The starting design was a nanobody that sat across the exposed β-sheet of its target, a cold-shock domain (CSD) protein from Alphaproteobacteria.

Target: MSNTGKIKWFNPTKGYGFIDTGEEGKDLFLHVSALQESGIDQITEGESVEYEIGENRGKPTAVNIKKI

Starting nanobody: QVQLQESGGGLVQPGGSLRLSCAASGFTDSDYIMSWVRQAPGEGREWVSYIFDDEGYTYYADSVKGRFTIARDNVKNTLYLLMDSLKSDDTAVYYCARDDISPDYRGYGFEVSVWGQGTQVTVSS

The predicted pose of the binder on its target:
């Protein structure tokens, strides 16, 4: 099941940011590797995305990201 | 070097509350996320909650959302997990973890750099 959220912020120098999922207590971690694996070169704050909640070594993170 | 020490576990009745603490000593300048992770006997690890920044970005697993609250006190250098409405399914060893954030894709996001020793929470009728 895919989810929709907005890029809360993303720092390309540090290589990470967060997705605002619209749910309280669900600021989902976003790492640059997930963007690269999804074929995304650039992302900007406020941009709407589809994503899945996956795991990075057991930790919940965003994966399979698509710009809307 | 960073060291983490948990406290506040114990035996509690269903519906009860506990407050876990994780005292951090030492420091580093790297970006990191602080997490609470639990493991019941015979089960895998479950990331219960994590927090980035003092008041900022929090995550809660669906199993605890609305019942648990993560908080950080940077003056005391302490991480907290406030657990309310406890259920028998919450019985586990609870670990405090520091997850350092990797800036390149070879790091696959963030990785635990320091684990605490764990504190037992038992919820029984």
């Amino acid at each position: 099941m895919s989810n929709t959220g907005k890029i809360k912020w993303f720092n390309p120098t540090k290589g990470y940011g967060f997705i605002d999922t619209g749910e309280e207590g669900k600021d989902l971690f976003l790492h640059v590797s997930a963007l690269q694996e999804s074929g995304i070169d650039q992302i900007t704050e406020g941009e709407s995305v589809e994503y899945e909640i996956g795991e990075n070594r057991g930790k919940p993170t965003a994966v399979n990201i698509k710009k809307i | 070097q960073v060291q983490l020490q948990e406290s506040g576990g114990g035996l509690v009745q269903p519906g009860g509350s506990l407050r876990l603490s994780c005292a951090a000593s030492g420091f580093t300048d790297s970006d990191y996320i602080m997490s609470w992770v639990r493991q019941a006997p015979g089960e895998g690890r479950e990331w219960v909650s994590y927090i980035f920044d003092d008041e900022g970005y929090t995550y809660y697993a669906d199993s605890v959302k609305g019942r648990f609250t993560i908080a950080r006190d940077n003056v005391k250098n302490t991480l907290y997990l406030l657990m309310d409405s406890l259920k028998s399914d919450d019985t586990a060893v609870y670990y405090c973890a520091r997850d350092d954030i990797s800036p390149d894709y070879r790091g696959y996001g963030f990785e635990v750099s320091v684990w605490g020793q764990g504190t037992q929470v038992t919820v029984s009728s």

All structures and binding changes were computed, and none was checked by experiment. Numbering is sequential along each chain, with no antibody scheme.

The binder's Tyr50, Phe52 and Tyr57 (CDR2), with Ile33 (CDR1) and Ile101 and Phe110 (CDR3), covered an aromatic patch formed by target Trp9, Tyr16, Phe18 and Phe29. Binder Thr58 and Tyr60 paired backbone to backbone with a neighbouring target loop, and salt bridges lay around these contacts. Each mutant was built on and compared with the baseline, the best design so far.

The CDR2 swap p.Tyr50Ile was expected to lower affinity for the target. Tyrosine had lain against target Phe29 and hydrogen-bonded to the backbone of Phe29 and Pro60. Isoleucine, shorter and nonpolar, kept no lasting contact, and the binder shifted.

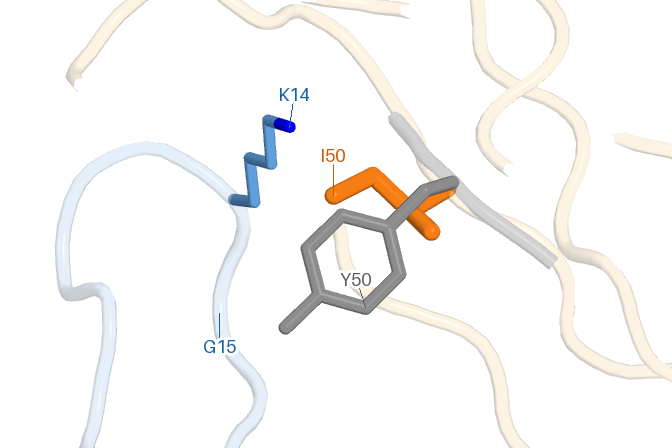
The p.Tyr50Ile swap with the old binder laid onto the new pose, showing the old side chain in gray, the new in orange and target Lys14 and Gly15 in blue. Each close-up shows one of several predicted models, with close polar atoms joined by dashes; the text goes by what most predictions agree on, which may be fewer bonds.

The p.Tyr50Phe mutant was predicted to bind less strongly. It could not be placed reliably on the target. Since only the hydroxyl had been removed, its hydrogen bonds to the target backbone appeared to matter.

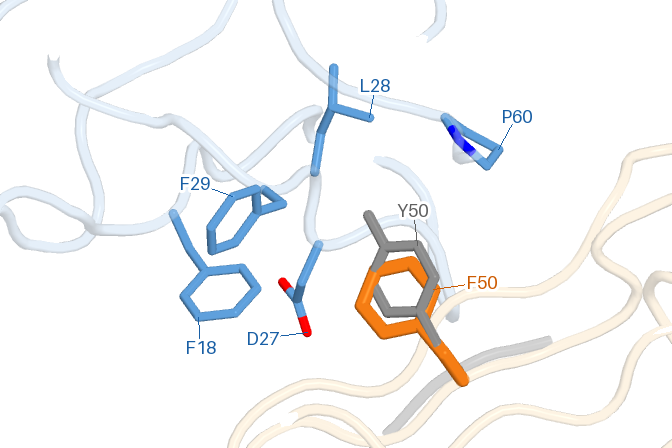
The p.Tyr50Phe swap on the baseline pose, near target Phe29 and Pro60.

For p.Ile33Leu, p.Tyr57Phe, p.Tyr108His and p.Glu111Lys together, the predicted outcome was a gain of affinity. Leucine still touched target Phe29, and histidine kept a CDR3 backbone hydrogen bond to target Asn56. Phenylalanine preserved the ring's packing but lost the hydrogen bond to target Trp9, while lysine gave up a salt bridge to target Arg57. These contacts did not explain the gain. All four swaps entered the baseline.

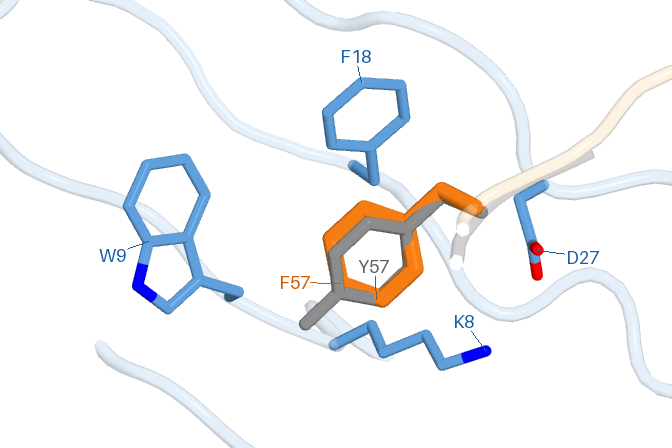
The p.Tyr57Phe swap among target Lys8, Trp9, Phe18 and Asp27.

With p.Asp31Glu, p.Ser35Gln and p.Tyr59Lys, modelled binding was greatly weakened relative to the baseline. In CDR1, Asp31 had bonded to target Lys14 and Tyr16, while Ser35 scarcely reached the target. In CDR2, Tyr59 had rested on target Lys26, Asp27, Leu28 and Pro60. A lysine there may have repelled Lys26, but no dependable pose emerged.

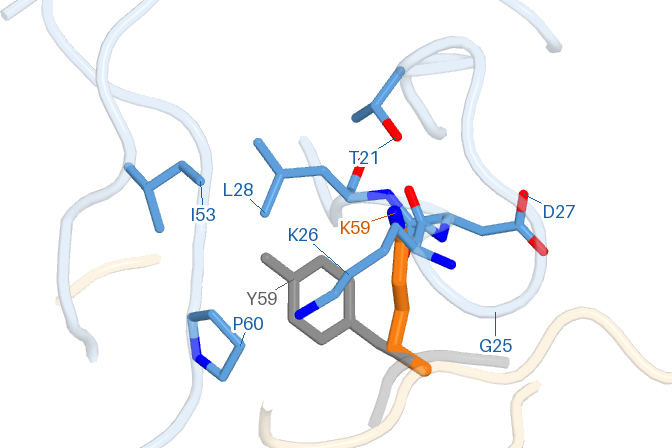
The p.Tyr59Lys swap on the baseline pose, near target Lys26, Leu28 and Pro60.

The swap p.Tyr50Arg was expected to lower affinity sharply, and left the pose uncertain. The baseline tyrosine bonded to the backbone of target Asp27 and Phe29 and leaned on Lys59 and Pro60. Arginine can donate hydrogen bonds, but its shape and charge probably fitted poorly beside target Lys59.

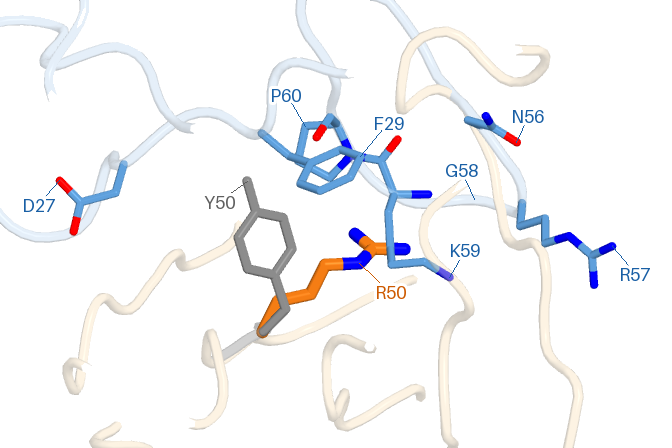
The p.Tyr50Arg swap on the baseline pose, near target Phe29, Lys59 and Pro60.

The mutant with p.Asp31Tyr, p.Thr58Lys and p.Lys111Glu was predicted to bind far less strongly. It had no reliable placement. Tyrosine removed the charge that had paired with target Lys14, and lysine altered the CDR2 segment bonded to the backbone of target Lys26 and Asp27. Restoring the original CDR3 glutamate did not compensate.

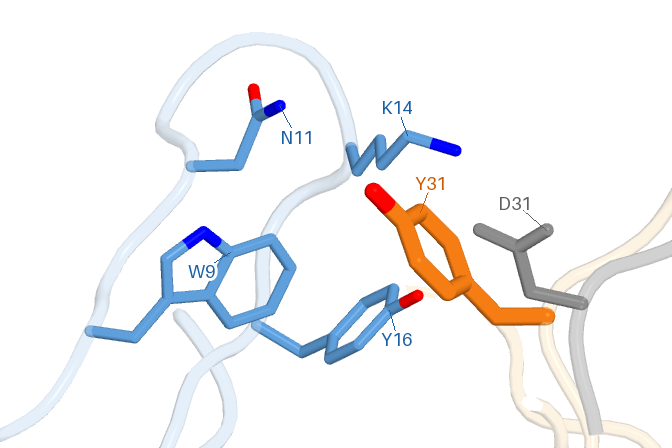
The p.Asp31Tyr swap on the baseline pose, near target Lys14 and Tyr16.

For p.Tyr50Phe, p.Gly56Lys, p.Tyr59Phe and p.Asp104Gly, the prediction was a large loss of affinity, without a trustworthy pose. Binder Gly56 and Asp104 had only grazed the target, whereas both tyrosines were well engaged. Losing the Tyr50 hydroxyl, already unfavourable alone, was a plausible contributor.

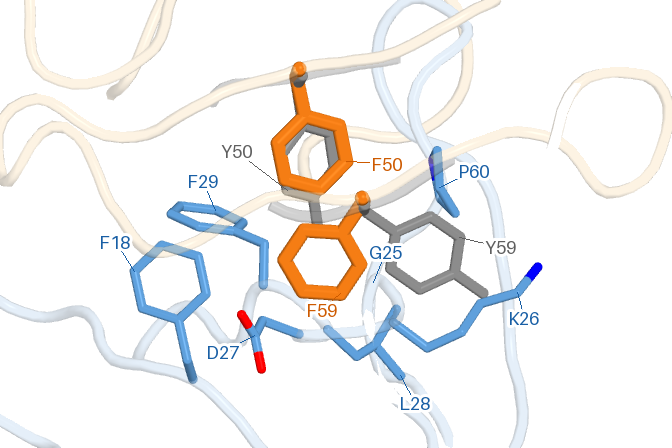
The p.Tyr59Phe and p.Tyr50Phe swaps on the baseline pose, near target Asp27, Leu28 and Phe29.

With p.Phe57Tyr, p.Asp99Glu and p.Gly109Thr, computed binding weakened. Locally the swaps looked useful: tyrosine regained its hydrogen bond to target Trp9, while in CDR3 glutamate kept the salt bridge to target Lys59 and threonine reached target Phe29, His31 and Asn56. However, binder Tyr50 lost both bonds to the target backbone, perhaps because the added bulk disturbed the fit.

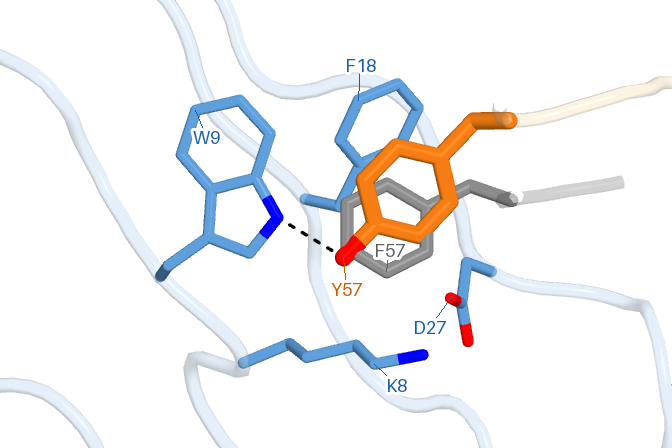
The p.Phe57Tyr swap beside target Trp9 and Phe18.

The swap p.Tyr50Gly was expected to lower affinity greatly. Glycine offered neither a ring for target Lys59 and Pro60 nor a hydroxyl for the target backbone, and no convincing pose remained.

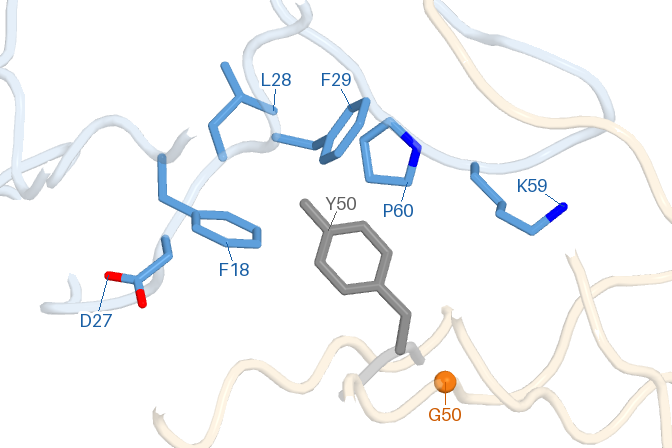
The p.Tyr50Gly swap near target Asp27, Phe29, Lys59 and Pro60.

The mutant with p.Asp31Glu, p.Phe57Arg and p.Ile101Leu was predicted to bind much less strongly. All three original side chains had touched the target's aromatic patch, and arginine brought positive charge to a site beside target Lys8. With the pose unresolved, the cause could not be assigned.

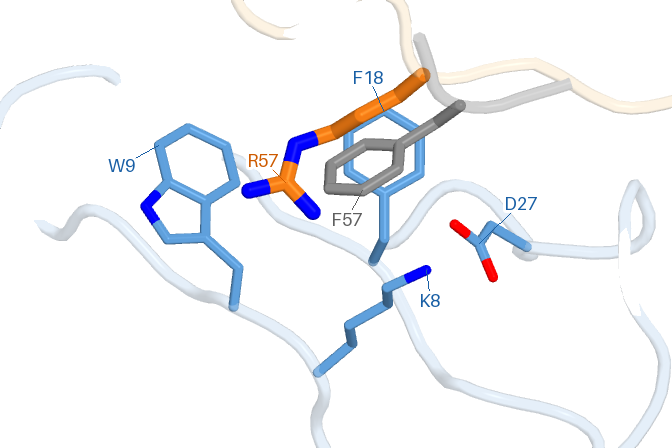
The p.Phe57Arg swap near target Lys8, Trp9 and Phe18.

For p.Tyr59Glu, p.Tyr105Ile and p.Val112Tyr, the predicted outcome was a loss of affinity. The binder adopted a different pose, with Glu59 against target His31 instead of the tyrosine's site around Leu28. In CDR3, residue 105 left the target helix and residue 112 found no stable partner. Removing two packed rings may have unseated the binder.

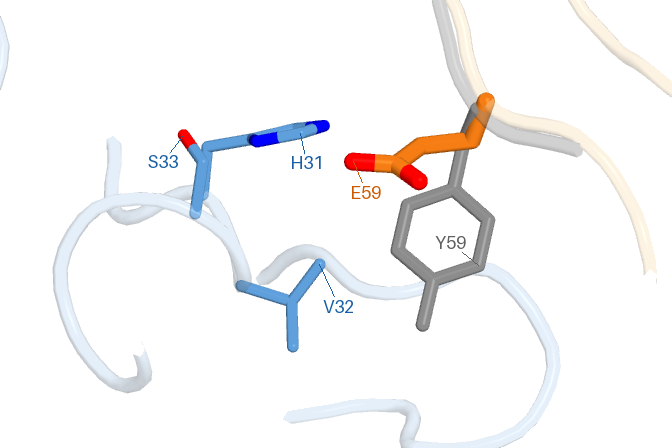
The p.Tyr59Glu swap with the old binder laid onto the new pose, near target His31, Val32 and Ser33.

With p.Phe57Tyr alone, modelled binding improved, and this mutant became the baseline. The ring lay against target Lys8, Phe18 and Asp27, and binder Asp99 gained a salt bridge to target Arg57. A hydroxyl may have suited this partly polar site, although this model showed no bond to target Trp9. The result implicated the other two swaps in the earlier mutant containing p.Phe57Tyr.

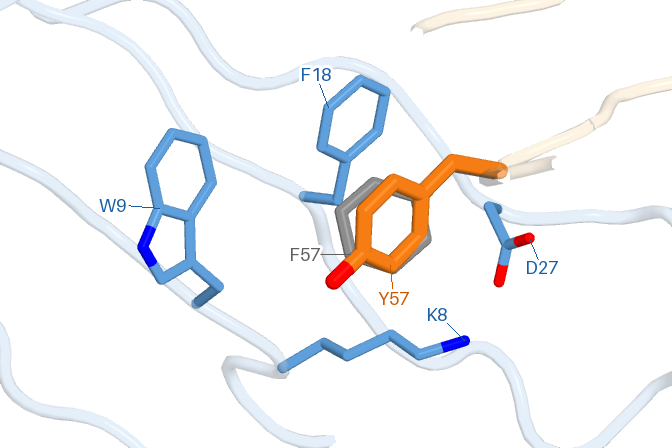
The p.Phe57Tyr swap among target Lys8, Trp9, Phe18 and Asp27.

Together, p.Tyr57Asn, p.Thr58Phe, p.Ile101His and p.Phe110Trp were expected to lower affinity substantially. Asparagine and histidine made hydrogen bonds to target Lys8 and His31, respectively. Yet binder residue 58 lost its backbone pairing with target Lys26, residue 101 left target Phe29, and tryptophan kept only Phe29 among its predecessor's partners. The new polar bonds apparently could not repay the lost fit.

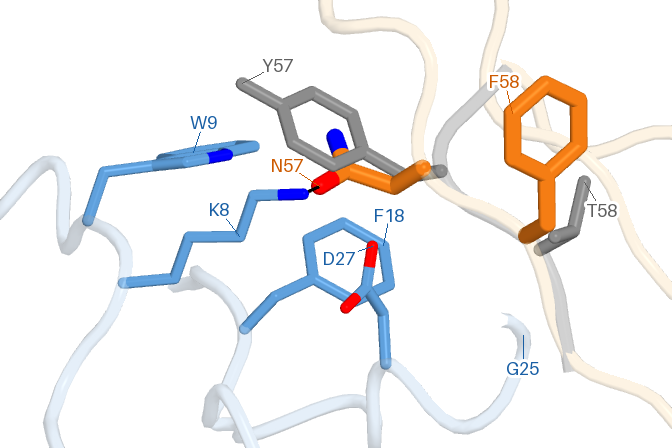
The p.Tyr57Asn and p.Thr58Phe swaps near target Lys8, Phe18 and Asp27.

The CDR3 mutant with p.Ser102Thr, p.Tyr105Pro and p.His108Gln was predicted to bind more strongly. Threonine and glutamine preserved backbone hydrogen bonds to target His31 and Asn56. Proline met Val32 on the target helix, where tyrosine had touched Ser33 and Gln36, and binder Pro103 reached target Lys14. Proline may have stiffened the loop, but its effect was not isolated. All three swaps were carried forward.

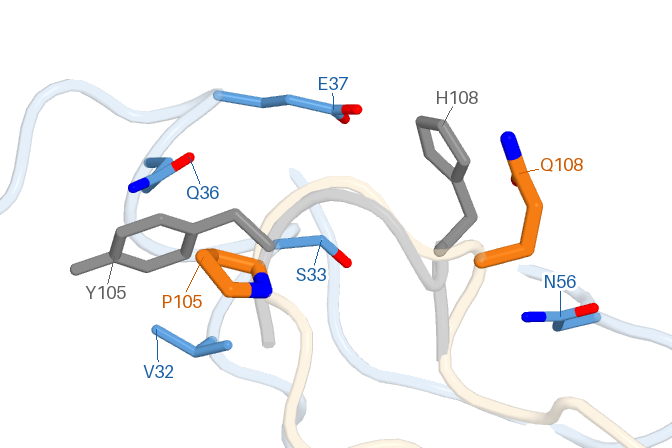
The p.Tyr105Pro and p.His108Gln swaps near target Val32, Gln36 and Asn56.

For p.Arg106Asp, p.Gly107Asp and p.Gln108His, the prediction was a large loss of affinity. Neither aspartate held onto the target, residue 108 exchanged target Asn56 for Trp9 and Asn11, and binder Pro105 left target Val32. Added negative charge or the loss of a flexible glycine may have displaced CDR3.

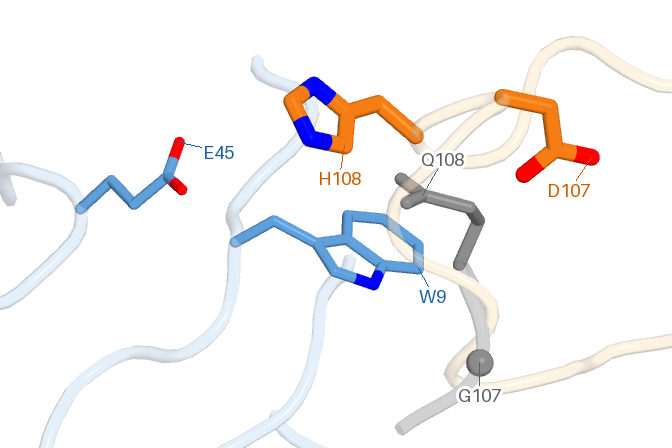
The p.Gln108His and p.Gly107Asp swaps with the old binder laid onto the new pose, near target Trp9 and Glu45.

With p.Tyr57Phe alone, computed binding was greatly weakened. The ring kept the same neighbours but lost the hydrogen bond that this baseline made to target Trp9. Like the reverse swap, this pointed to the value of the hydroxyl.

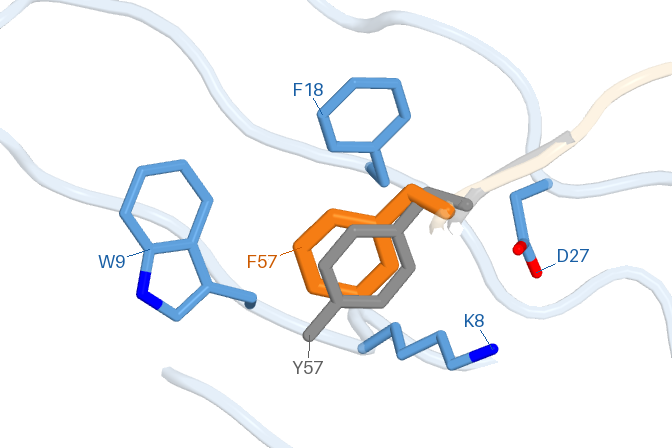
The p.Tyr57Phe swap beside target Lys8, Trp9 and Phe18.

The swaps p.Phe52Ile, p.Ile101Phe, p.Pro105Gln and p.Gly107Leu were expected to lower affinity markedly. Isoleucine kept target Phe18 but lost Trp9 and Tyr16, suggesting that a broad ring spanned this patch better. The new phenylalanine added no partners, glutamine traded target Val32 for Ser33 and Gln36, and leucine made no lasting contact.

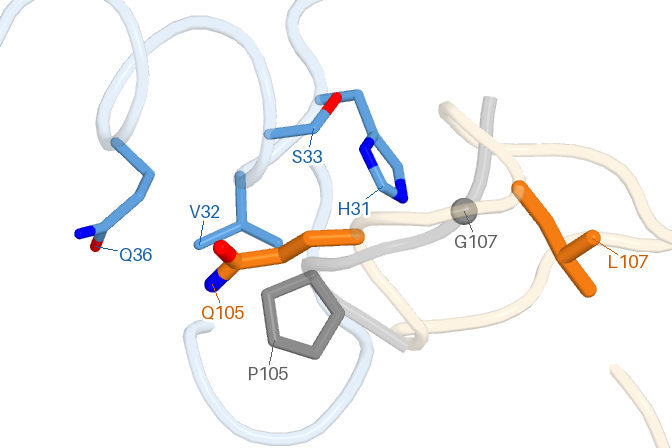
The p.Pro105Gln and p.Gly107Leu swaps near target Val32, Ser33 and Gln36.

The mutant with p.Tyr57Phe, p.Gly107Asp and p.Gln108Tyr was predicted to bind far less strongly. Aspartate formed a salt bridge with target Arg57, and the new tyrosine hydrogen-bonded to target Glu37. These additions apparently failed to offset p.Tyr57Phe, which again removed the bond to target Trp9.

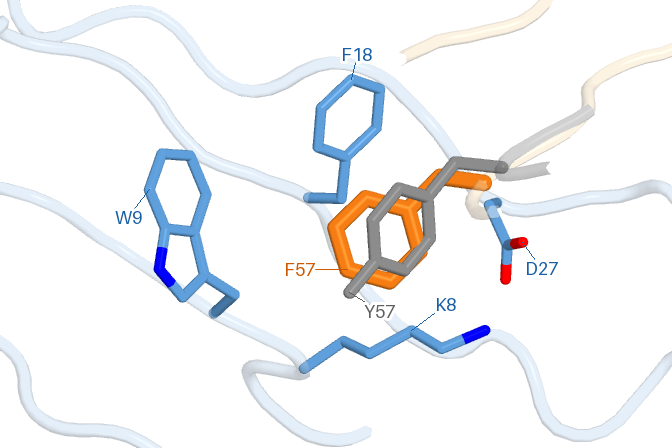
The p.Tyr57Phe swap near target Trp9, Phe18 and Asp27.

The best design therefore carried p.Ile33Leu, p.Ser102Thr, p.Tyr105Pro, p.Tyr108Gln and p.Glu111Lys. It was predicted to bind far better than the start, with moderate confidence in its modelled interface.

Final nanobody: QVQLQESGGGLVQPGGSLRLSCAASGFTDSDYLMSWVRQAPGEGREWVSYIFDDEGYTYYADSVKGRFTIARDNVKNTLYLLMDSLKSDDTAVYYCARDDITPDPRGQGFKVSVWGQGTQVTVSS

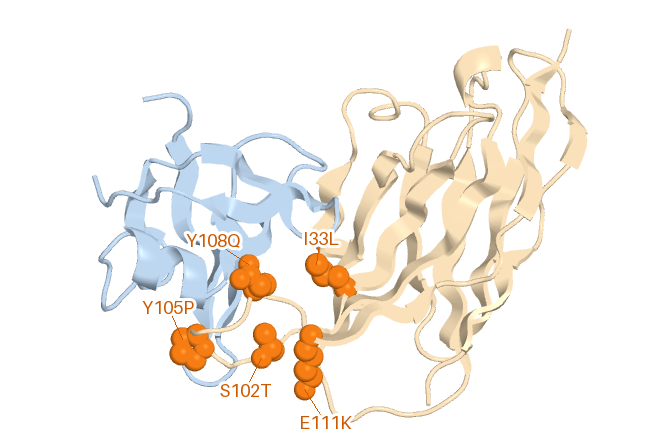
The final complex, with the target pale blue, the binder pale orange and side chains that differ from the start as orange spheres.

The predictions favoured a binder that met this target's aromatic sheet with an aromatic CDR2. The clearest preferences were for binder Tyr50, whose hydroxyl reached the target backbone, and Tyr57, beside target Trp9. Even phenylalanine was a poorer choice at either position. Combined swaps, which were weaker evidence, supported keeping the binder's rings at Phe52, Tyr59 and Phe110, aliphatic Ile101, Thr58 in the backbone pairing, and the short acids Asp31 and Asp99 opposite target Lys14 and Lys59.

There was more room for change in CDR3, where the favoured loop placed Pro105 on target Val32 and kept its backbone bonds to target His31 and Asn56. Mutants that put charges in place of CDR2 rings or replaced binder Gly107 were all disfavoured, and extra peripheral contacts did not rescue predicted binding when the central tyrosines lost their hydrogen bonds.